Client: Which surface of the target does the binder cover, and what does it offer?

Consultant: The target is thioredoxin from Eubacteriales, a small redox protein whose active site is the Trp-Cys-Gly-Pro-Cys motif. The binder, an antibody Fv, covers that motif from Thr28 to Pro32, with Lys34 and Met35 beyond it. It also covers the loop from Val70 to Pro74, helix residues Ile58, Asp59 and Glu62, and the stretch from Val89 to Ala91. Trp29, Ile58, Phe71 and Val89 offer hydrophobic contact, while Glu62 and nearby Arg87 offer charge. All structures and all effects on binding discussed here come from a prediction model, not from a laboratory test.

Client: These are the sequences, each chain numbered sequentially from its first residue.
Target: MISVITGETFENEVIKSKEPVLVDFFATWCGPCKMVGPVLEKLSDDYSGKVKFTKLDIDKAEQLAIKHNVFSVPSMLIFKNGEEVGRIVGALPPTEISKKIDELI
Starting design: VH: EVQLVESGGGLVQPGGSLRLSCAASGFTFDSYLLHWVRQAPGKGLEWVAGIIFDTGKTYYADSVKGRFTISADTSKNTAYLQMNSLRAEDTAVYYCARPSDDDDYGLAYWGQGTLVTVSS VL: DIQMTQSPSSLSASVGDRVTITCRASQDNEYNFAWYQQKPGKAPKLLISWANRLQSGVPSRFSGSGSGTDFTLTISSLQPEDFATYYCQQHQLVIFTFGQGTKVEIK

The predicted pose of the binder on its target:
């Protein structure tokens, strides 16, 4: 299960997290976001205890999207110790997403 | 077949108003984006405005901000561009356009355009 | 606030030539680049999205490449129906910016 975060909870859920966090910046109007969502739900189980999976609706947190230079959706930003260590832009197959996560954690 | 058809263009005096329509067929305005793009005679393409139907949030180019309003009526499958305080530099062919459902990285569907002429 | 510099502004070429058009953005928006073809009196036609994703029905002689701020449209063997004006486009979510266009004329 991927938890939904907001501009109000981002600091505590992402920046202050002791484990790495993947944040899926998405929008409800975004076709590719609908395709990647189920992939991330499955991956979140595979990374239980290793990476915390979250998602954030950019239309409800525009200032965060701007601050983090999210120019397209989906964008999966990976945070470690409160800092972005990498990102995945666009819909990718599960194996490519896993490979990128493994490289960054 | 997916189609977008603009209408409402014409001749208008500076300072006047005009309302453009973009009628859709072959799909319903649902949870997606629609844009207006204009092209002055002999010039390039200029993005004018966009709307997100989920939130109703609208975005405008600086050149039209405060004068133009984009809106939609989903029951009529129609989007609108209300243009107020028109200026000579607003003279252009106005297109409505939108992405396909599976690719938000470009404008796959375009109408034929409607000409707006702002002249004394 | 993105600025797009497209070059050249025009070019002349013969049927069969390889044609290259470049576009530079003032800001890196990942692969949010698209290319359009426009013939006189017609609406633009999307050729390429996501920098290199060829749209359905577009001939394979068209290709896109690039990353960061520098992107290229290539026509590998120019055909008579390819003389037109070409536009690059980048976007930040719902805000779009077009290059000024490149007119391709047949010698």
């Amino acid at each position: 299960m991927i938890s939904v975060i907001t501009g109000e909870t981002f600091e505590n859920e992402v920046i202050k997290s002791k484990e790495p966090v993947l944040v899926d910046f998405f929008a409800t109007w975004c076709g590719p976001c609908k395709m990647v969502g189920p992939v991330l739900e499955k991956l979140s189980d595979d990374y239980s205890g290793k990476v915390k999976f979250t998602k954030l609706d950019i239309d409800k947190a525009e200032q965060l999207a701007i601050k983090h230079n999210v120019f397209s959706v989906p964008s999966m930003l990976i945070f470690k110790n409160g800092e972005e260590v990498g990102r995945i832009v666009g819909a990718l197959p599960p194996t490519e997403i896993s490979k990128k996560i493994d490289e960054l954690i | 077949e997916v189609q977008l058809v603009e209408s409402g263009g014409g001749l208008v005096q500076p300072g006047g108003s005009l309302r453009l329509s973009c009628a859709a067929s072959g799909f319903t305005f649902d949870s997606y984006l629609l844009h207006w793009v204009r092209q002055a005679p002999g010039k390039g393409l200029e993005w004018v405005a966009g709307i997100i139907f989920d939130t109703g949030k609208t975005y405008y180019a600086d050149s039209v901000k405060g004068r133009f309003t984009i809106s939609a009526d989903t029951s009529k499958n129609t989007a609108y561009l209300q243009m107020n305080s028109l200026r000579a530099e607003d003279t252009a062919v106005y297109y409505c356009a939108r992405p396909s459902d599976d690719d938000d990285y470009g404008l796959a569907y375009w109408g034929q355009g409607t000409l707006v002429t702002v002249s004394s | 606030d993105i600025q797009m510099t497209q070059s050249p502004s025009s070019l002349s070429a013969s049927v069969g030539d390889r044609v290259t058009i470049t576009c530079r953005a003032s800001q890196d928006n990942e692969y949010n680049f698209a290319w359009y073809q426009q013939k006189p009196g017609k609406a633009p036609k999307l050729l390429i999205s996501w920098a290199n994703r060829l749209q359905s029905g577009v001939p394979s002689r068209f290709s896109g490449s690039g990353s960061g701020t520098d992107f290229t449209l290539t026509i590998s063997s120019l055909q008579p129906e390819d003389f037109a004006t070409y536009y690059c486009q980048q976007h930040q979510l719902v805000i779009f910016t077009f290059g000024q266009g490149t007119k391709v004329e047949i010698k």

Client: The first step combines VH p.Tyr59Val + VL p.Glu30Lys + VL p.Asn32His. Would it be expected to raise or lower binding?

Consultant: Lower it, most likely. In the starting design, VH Tyr59 in CDR-H2 hydrogen-bonds to the target's Glu62. In CDR-L1, VL Glu30 forms a salt bridge with Arg87 and packs against Val89, and VL Asn32 hydrogen-bonds to the backbone of Phe71. With the mutations, the model finds no placement it trusts. Lys30 would put a positive charge near positive Arg87, which may contribute, but the three changes can't be separated.

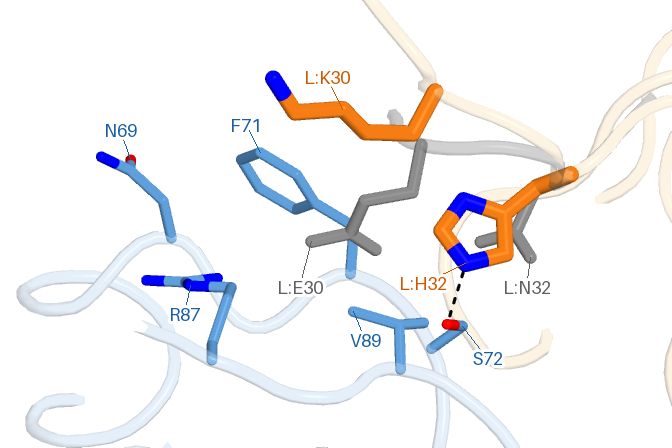
VL p.Glu30Lys + p.Asn32His near target residues Phe71, Arg87 and Val89, with the old side chains gray, the new ones orange and the target's residues blue. Here and below, any dashes link polar atoms that lie close in one sampled model; a bond that most other predictions lack is treated as absent in the text.

Client: Does VL p.Asn29Ile, also in CDR-L1, reduce how well the binder holds onto the target?

Consultant: Yes, the hold is predicted to be reduced. Asn29 rests against the target's Phe71 in the best design so far, still the starting one. Ile29 gets no dependable placement. Ile is hydrophobic and can't hydrogen-bond through its side chain, so the loss of Asn's polarity may matter here.

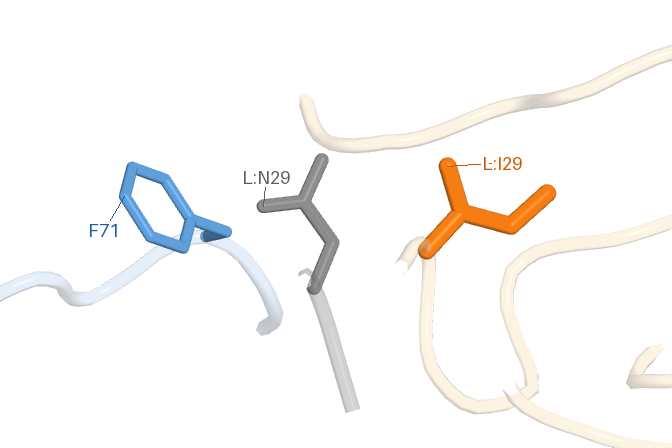
VL p.Asn29Ile beside target residue Phe71.

Client: Tag the VL p.Leu93Lys variant: better, worse or tie?

Consultant: Worse, by prediction. Leu93, in CDR-L3, packs against the target's Ile58, Phe71 and Ser72, and its backbone pairs with that of Phe71. The Lys93 variant has no reliable modelled pose. Probably a charged side chain is a poor replacement for a hydrophobic one against Ile58 and Phe71.

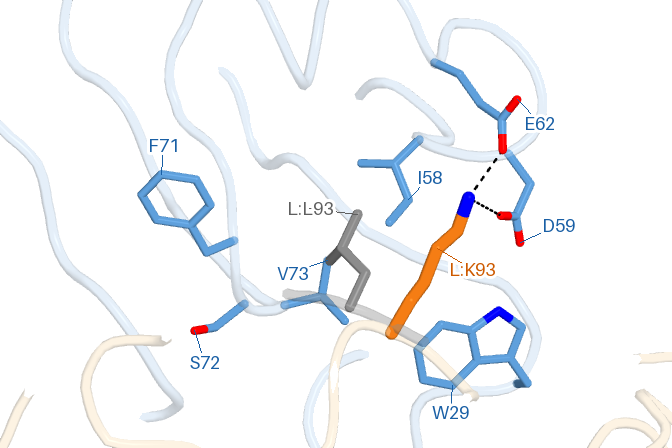
VL p.Leu93Lys near target residues Ile58, Phe71 and Ser72.

Client: What is the expected effect on binding of VH p.Tyr32Val + VH p.Asp102Phe + VL p.His91Ile?

Consultant: It is expected to diminish binding relative to the starting design, which remains the best so far. VH Tyr32 in CDR-H1 only grazes the target's Trp29, VH Asp102 in CDR-H3 brushes Pro32, and VL His91 in CDR-L3 lightly meets Phe71. The variant's pose is unresolved. Such slight contacts don't explain the loss, and nothing here shows which mutation causes it.

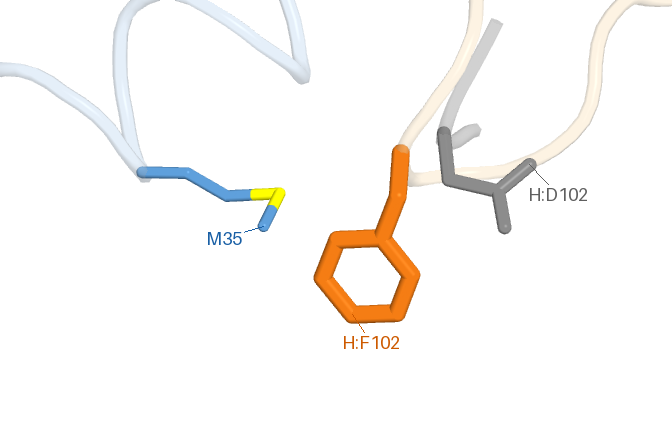
VH p.Asp102Phe near target residue Met35.

Client: Next is VL p.Asp28Gly, in CDR-L1. Does it raise or lower predicted binding?

Consultant: Neither; it would likely leave binding about unchanged. Asp28 has only a marginal contact with the target's Phe71, and so does Gly28. Around it, VH Asp104 and VH Tyr105 now pack on Trp29 and VL His91 hydrogen-bonds to Ser72, while VL Asn32 loses its bond to the Phe71 backbone. These gains and losses may roughly offset each other. The starting design is kept.

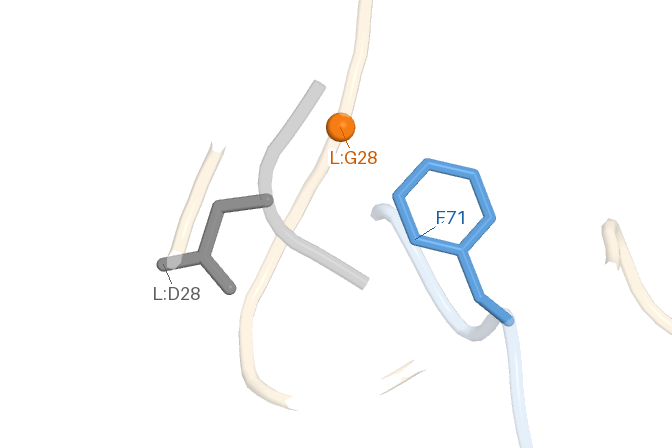
VL p.Asp28Gly beside target residue Phe71.

Client: Does VH p.Ile52Leu + p.Asp101Leu + p.Asp104Asn weaken the hold on the target?

Consultant: Yes, and the predicted reduction is large. Ile52 in CDR-H2 packs on the target's Trp29. In CDR-H3, Asp104 packs on Cys30 and Asp101 barely reaches Gly31. None of the replacements gets a trustworthy position. Leu101 places a hydrophobic side chain where a charged one had been, a possible problem, but the three mutations arrive together and none can be singled out.

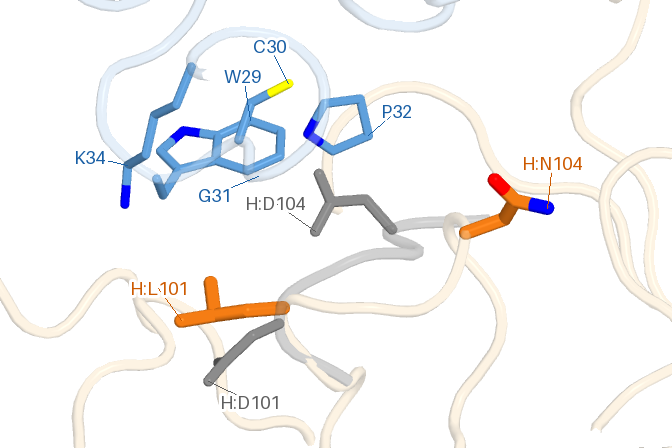
VH p.Asp104Asn + p.Asp101Leu near target residues Trp29, Cys30, Gly31 and Pro32, with the variant laid onto the earlier design's pose.

Client: VL p.Leu93Glu returns to the CDR-L3 position where Lys was tried. Better, worse or tie?

Consultant: Worse, with a large predicted drop from the starting design. Leu93's packing on the target's Ile58, Phe71 and Ser72 is again what is at stake, and again the model can't settle the variant's pose. Glu, like Lys, is charged, so the simplest inference is that this hydrophobic contact doesn't accept charge of either sign.

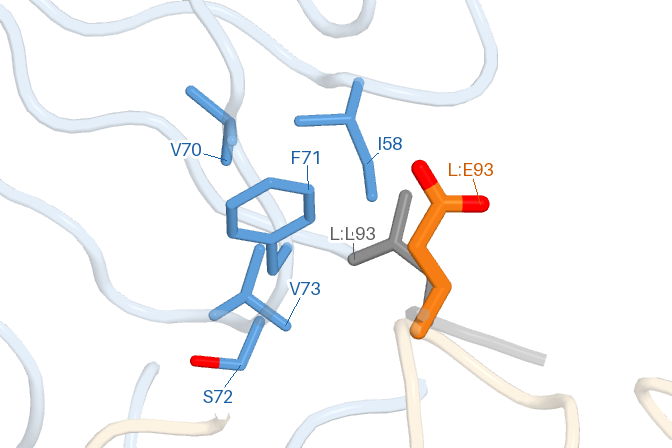
VL p.Leu93Glu near target residues Ile58, Val70, Phe71 and Ser72.

Client: What is the expected effect of VH p.Ile52Tyr + VH p.Asp104Tyr + VL p.Glu30Thr?

Consultant: It is expected to diminish binding greatly. The starting contacts at risk are VH Ile52 on the target's Trp29, VH Asp104 on Cys30, and VL Glu30 with Arg87 and Val89. No convincing arrangement replaces them. Tyr is much larger than Ile or Asp, so crowding is possible, and Thr30 can't form Glu's salt bridge. The step doesn't divide the loss among them.

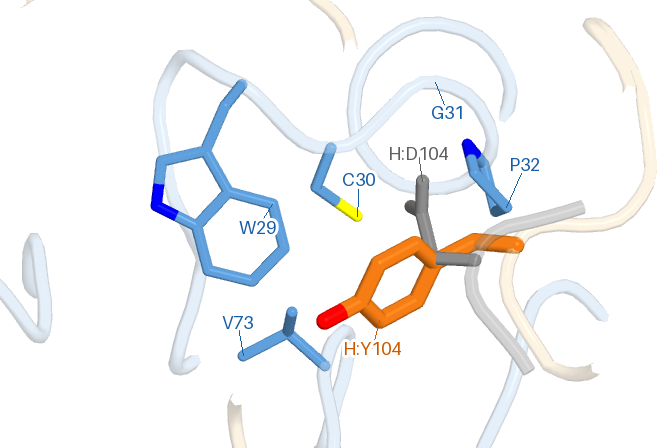
VH p.Asp104Tyr near target residues Trp29, Cys30, Pro32 and Val73.

Client: Would VL p.His91Gln, in CDR-L3, be expected to raise or lower binding?

Consultant: Raise it, most likely, so Gln91 is carried forward in the new best design so far. Its own contact hardly changes: His91 touches the target's Phe71 lightly, and so does Gln91. Nearby, VL Asn29 gains a hydrogen bond to Ser72, while VL Asn32 loses its bond to the Phe71 backbone. One bond gained and one lost don't clearly explain the improvement.

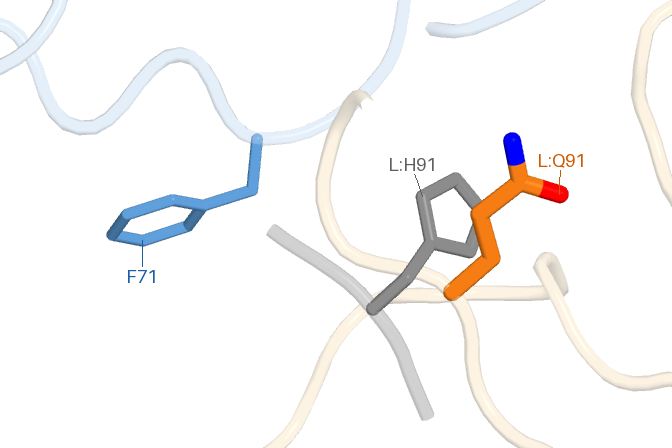
VL p.His91Gln beside target residue Phe71.

Client: On the design with Gln91, does VL p.Gln92Asn reduce the hold?

Consultant: Yes, the hold is predicted to be reduced. Gln92, also in CDR-L3, packs on the target's Phe71; Asn92 scarcely reaches it. VL Asn29 loses its bond to Ser72, VL Glu30 leaves Val89, and VH Tyr105 exchanges Pro32 for Ser72. New hydrogen bonds from VH Asp104 to the Gly31 backbone and VL Asn32 to the Phe71 backbone don't compensate. Asn is shorter than Gln, which probably explains the weaker packing.

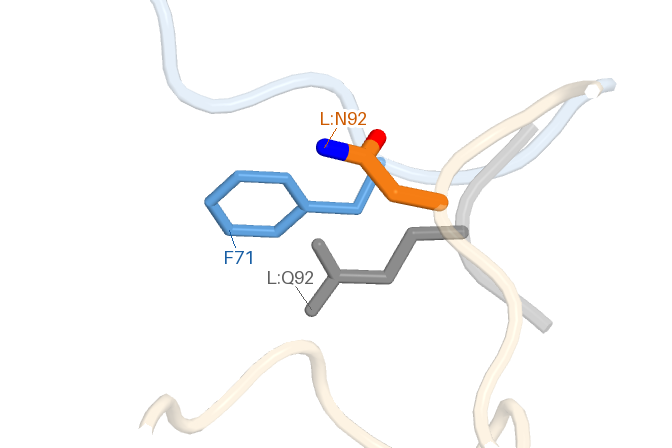
VL p.Gln92Asn beside target residue Phe71.

Client: Tag VL p.Glu30Ile, made on that same best design: better, worse or tie?

Consultant: Worse, and by a large predicted margin. Glu30 packs on the target's Val89, whereas Ile30 keeps no lasting contact. VL Trp50 also leaves Val89, although VL Tyr31 moves onto it, and VL Asn29 loses its bond to Ser72. Ile is hydrophobic but uncharged, so a negative charge near Arg87 may matter, even though this design shows no salt bridge there.

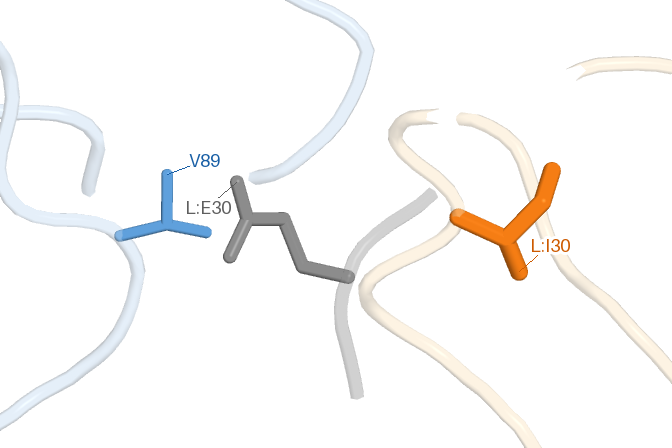
VL p.Glu30Ile beside target residue Val89.

Client: What is the expected effect of VH p.Asp104Asn alone, with Gln91 in place?

Consultant: It is expected to enhance binding, and Asn104 joins Gln91 in the best design so far. In CDR-H3, Asp104 packs only on the target's Cys30; Asn104 packs on Trp29, Cys30 and Pro32. Losing the negative charge may suit this largely uncharged surface. The same mutation sat in an earlier losing combination, but there it came with two others and without Gln91.

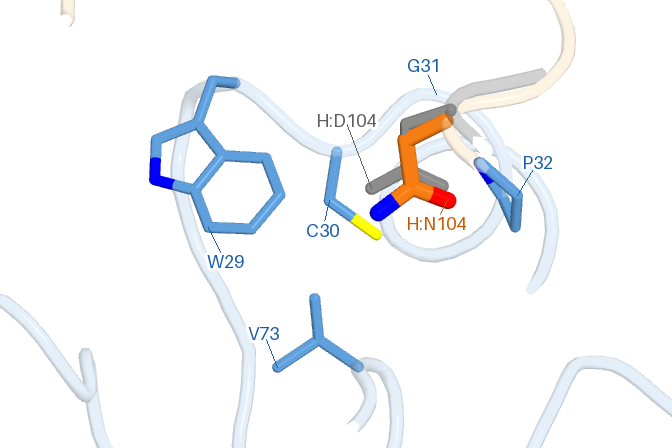
VH p.Asp104Asn near target residues Trp29, Cys30 and Pro32.

Client: With Asn104 and Gln91 both present, does VL p.Gln92Asn raise or lower predicted binding?

Consultant: Lower it, most likely. As before, Gln92's packing on the target's Phe71 shrinks to a slight touch with Asn92. VL Asn29 loses hydrogen bonds to Ser72 and to the Phe71 backbone, while VL Asn32 gains one to that backbone. VH Asp54 also gains a bond to Thr28. The shorter side chain again seems the likeliest reason, now in a second background.

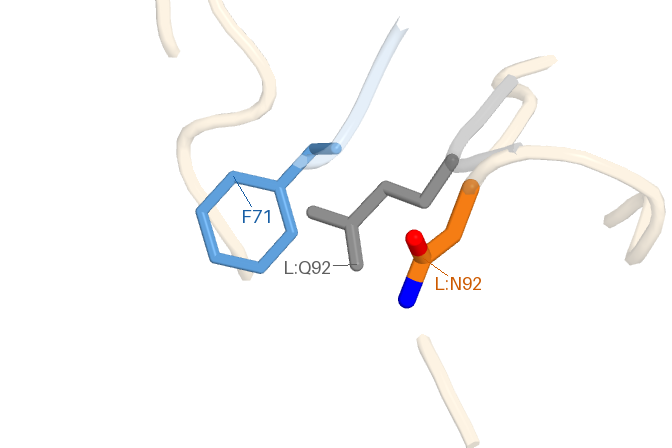
VL p.Gln92Asn beside target residue Phe71, in the design carrying VH Asn104.

Client: Does VH p.Leu33Tyr + VH p.Asp103Leu + VL p.Val94Asn reduce the hold?

Consultant: Yes, with a large predicted loss. VH Leu33 in CDR-H1 and VL Val94 in CDR-L3 both pack on the target's Trp29, and VH Asp103 barely meets Pro32. The model gives no dependable pose for the variant. Asn94 is polar where a hydrophobic side chain met Trp29, which may hurt, but this combination can't assign the blame.

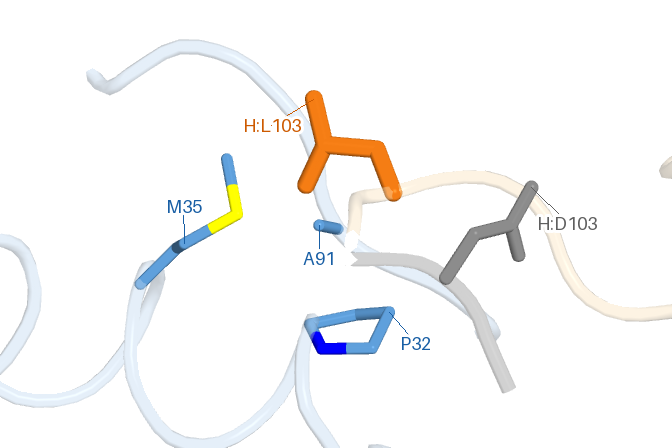
VH p.Asp103Leu near target residues Pro32, Met35 and Ala91, with the variant laid onto the earlier design's pose.

Client: And VH p.Leu33Tyr by itself: better, worse or tie?

Consultant: Worse, again by a large predicted margin. Leu33 packs on the target's Trp29, and no settled pose shows what Tyr33 would do instead. This time the loss belongs to that one mutation. Tyr is bulkier and carries a polar hydroxyl, so it may not fit the space Leu fills, although the model doesn't show this directly.

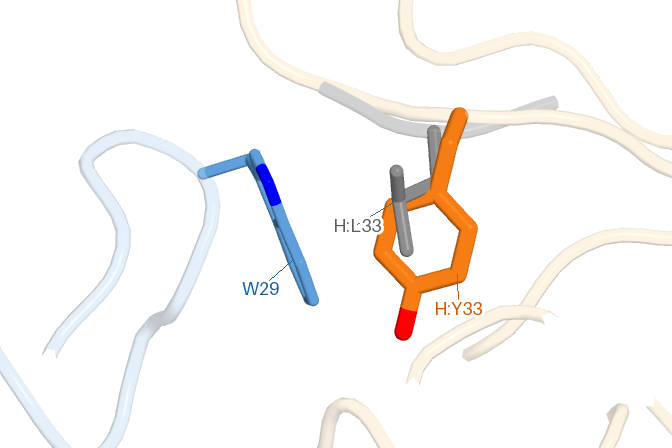
VH p.Leu33Tyr beside target residue Trp29.

Client: What is the expected effect of VH p.Asp102Lys + VL p.Asn29Arg + VL p.Glu30Arg?

Consultant: It is expected to diminish binding, and the binder shifts on the target. VL Arg29 still packs on Phe71 but loses Asn29's hydrogen bonds to Ser72 and the Phe71 backbone. VL Arg30 leaves Val89 for Asn69 and Phe71 and gains a salt bridge with Glu84, yet lies close to like-charged Arg87. VH Lys102 gains a backbone-to-backbone bond with Ala91, while VH Asn104 loses Trp29 and Cys30. Repulsion from Arg87 may contribute, but the step doesn't isolate it.

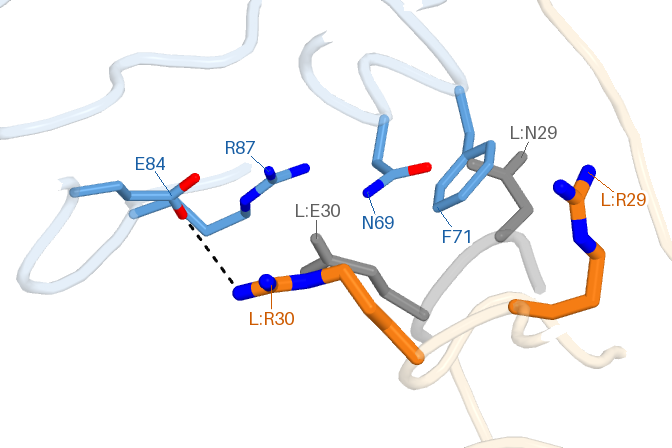
VL p.Glu30Arg + p.Asn29Arg near target residues Asn69, Phe71, Glu84 and Arg87, with the old binder laid onto the new pose.

Client: Would VH p.Phe29Asp + VH p.Asn104Thr + VL p.Tyr31Lys be expected to raise or lower binding?

Consultant: Raise it, most likely, so all three mutations are carried forward with Gln91. VH Phe29 in CDR-H1 barely touches the target's Lys34, and Asp29 makes no steady contact. VL residue 31 has none before or after. VH Thr104 keeps Cys30 and Pro32 but gives up Trp29, while VH Ser31 now packs on Thr28. These contacts don't account for the gain, and no single mutation earns the credit.

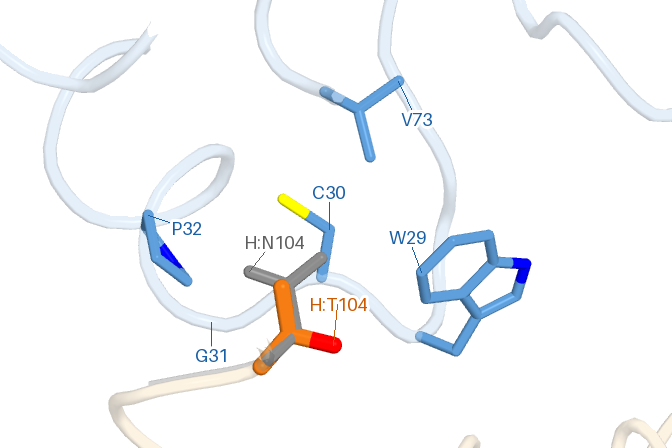
VH p.Asn104Thr near target residues Trp29, Cys30 and Pro32.

Client: On that design, does VH p.Thr104Asn + VH p.Tyr105Trp + VL p.Asn29Ile reduce the hold?

Consultant: Yes, the hold is predicted to be reduced. VH Asn104 packs on Trp29 and Pro32 and hydrogen-bonds to the Val73 backbone. VH Trp105 keeps Pro32, adds Gly90 and bonds to Ser72, but gives up Tyr105's bond to the Val73 backbone. VL Ile29 loses steady contact, including Asn29's bonds to Ser72 and the Phe71 backbone. The lost polar contacts of Asn29 may outweigh the gains, though the mutations remain entangled.

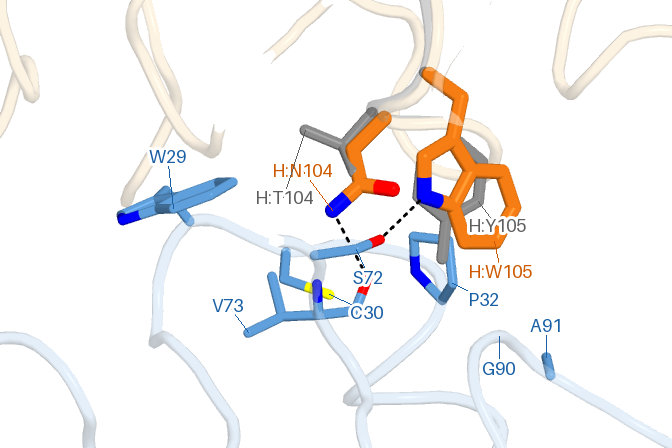
VH p.Tyr105Trp + p.Thr104Asn near target residues Trp29, Pro32, Val73 and Gly90.

Client: Which design is the overall best, then?

Consultant: The one with VH Asp29 and Thr104 and VL Lys31 and Gln91. It is predicted to bind far better than the starting design, and its modelled interface is confident.
Final design: VH: EVQLVESGGGLVQPGGSLRLSCAASGFTDDSYLLHWVRQAPGKGLEWVAGIIFDTGKTYYADSVKGRFTISADTSKNTAYLQMNSLRAEDTAVYYCARPSDDDTYGLAYWGQGTLVTVSS VL: DIQMTQSPSSLSASVGDRVTITCRASQDNEKNFAWYQQKPGKAPKLLISWANRLQSGVPSRFSGSGSGTDFTLTISSLQPEDFATYYCQQQQLVIFTFGQGTKVEIK

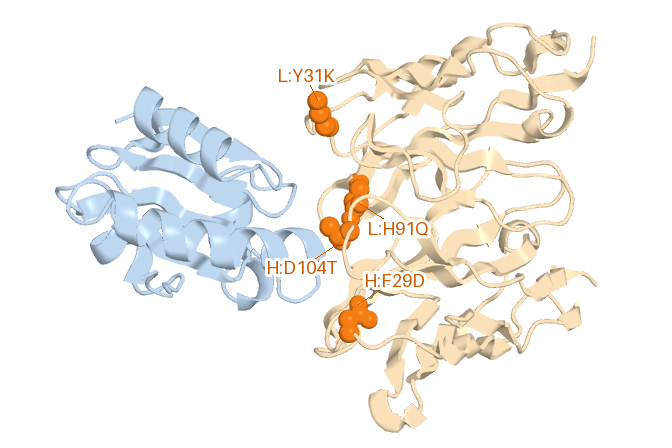
The whole final complex, with the target pale blue, the binder pale orange and the side chains that differ from the start shown as orange spheres.

Client: What does this target want from a binder?

Consultant: The predictions favor hydrophobic side chains over Trp29, Ile58 and Phe71. VL Leu93 is the clearest case, since Lys and Glu each lose there alone. VH Leu33 should stay on Trp29, because Tyr alone costs a great deal. VH Ile52 and VL Val94 also pack on Trp29, but their replacements were tested only in combinations.

Around Phe71 and Ser72, polar side chains of the right size are favored. VL Gln92 outperforms the shorter Asn in two backgrounds, VL Asn29 outperforms Ile, and VL Gln91 outperforms His. VL Glu30 is best kept beside Val89 and Arg87: Ile alone is far worse, and the combinations with Lys, Thr or Arg all lose.

At VH 104, facing Cys30 and Pro32, a modest uncharged side chain looks best. Asn alone improves on Asp; Thr does well, but only alongside two other mutations. VH Lys57 pairs with Glu62 and VL Trp50 packs on Val89 and Gly90; neither was varied, so keeping them is the cautious choice. What to avoid is charge at VL 93, hydrophobic replacements at VL 29 and 30, and bulk at VH 33.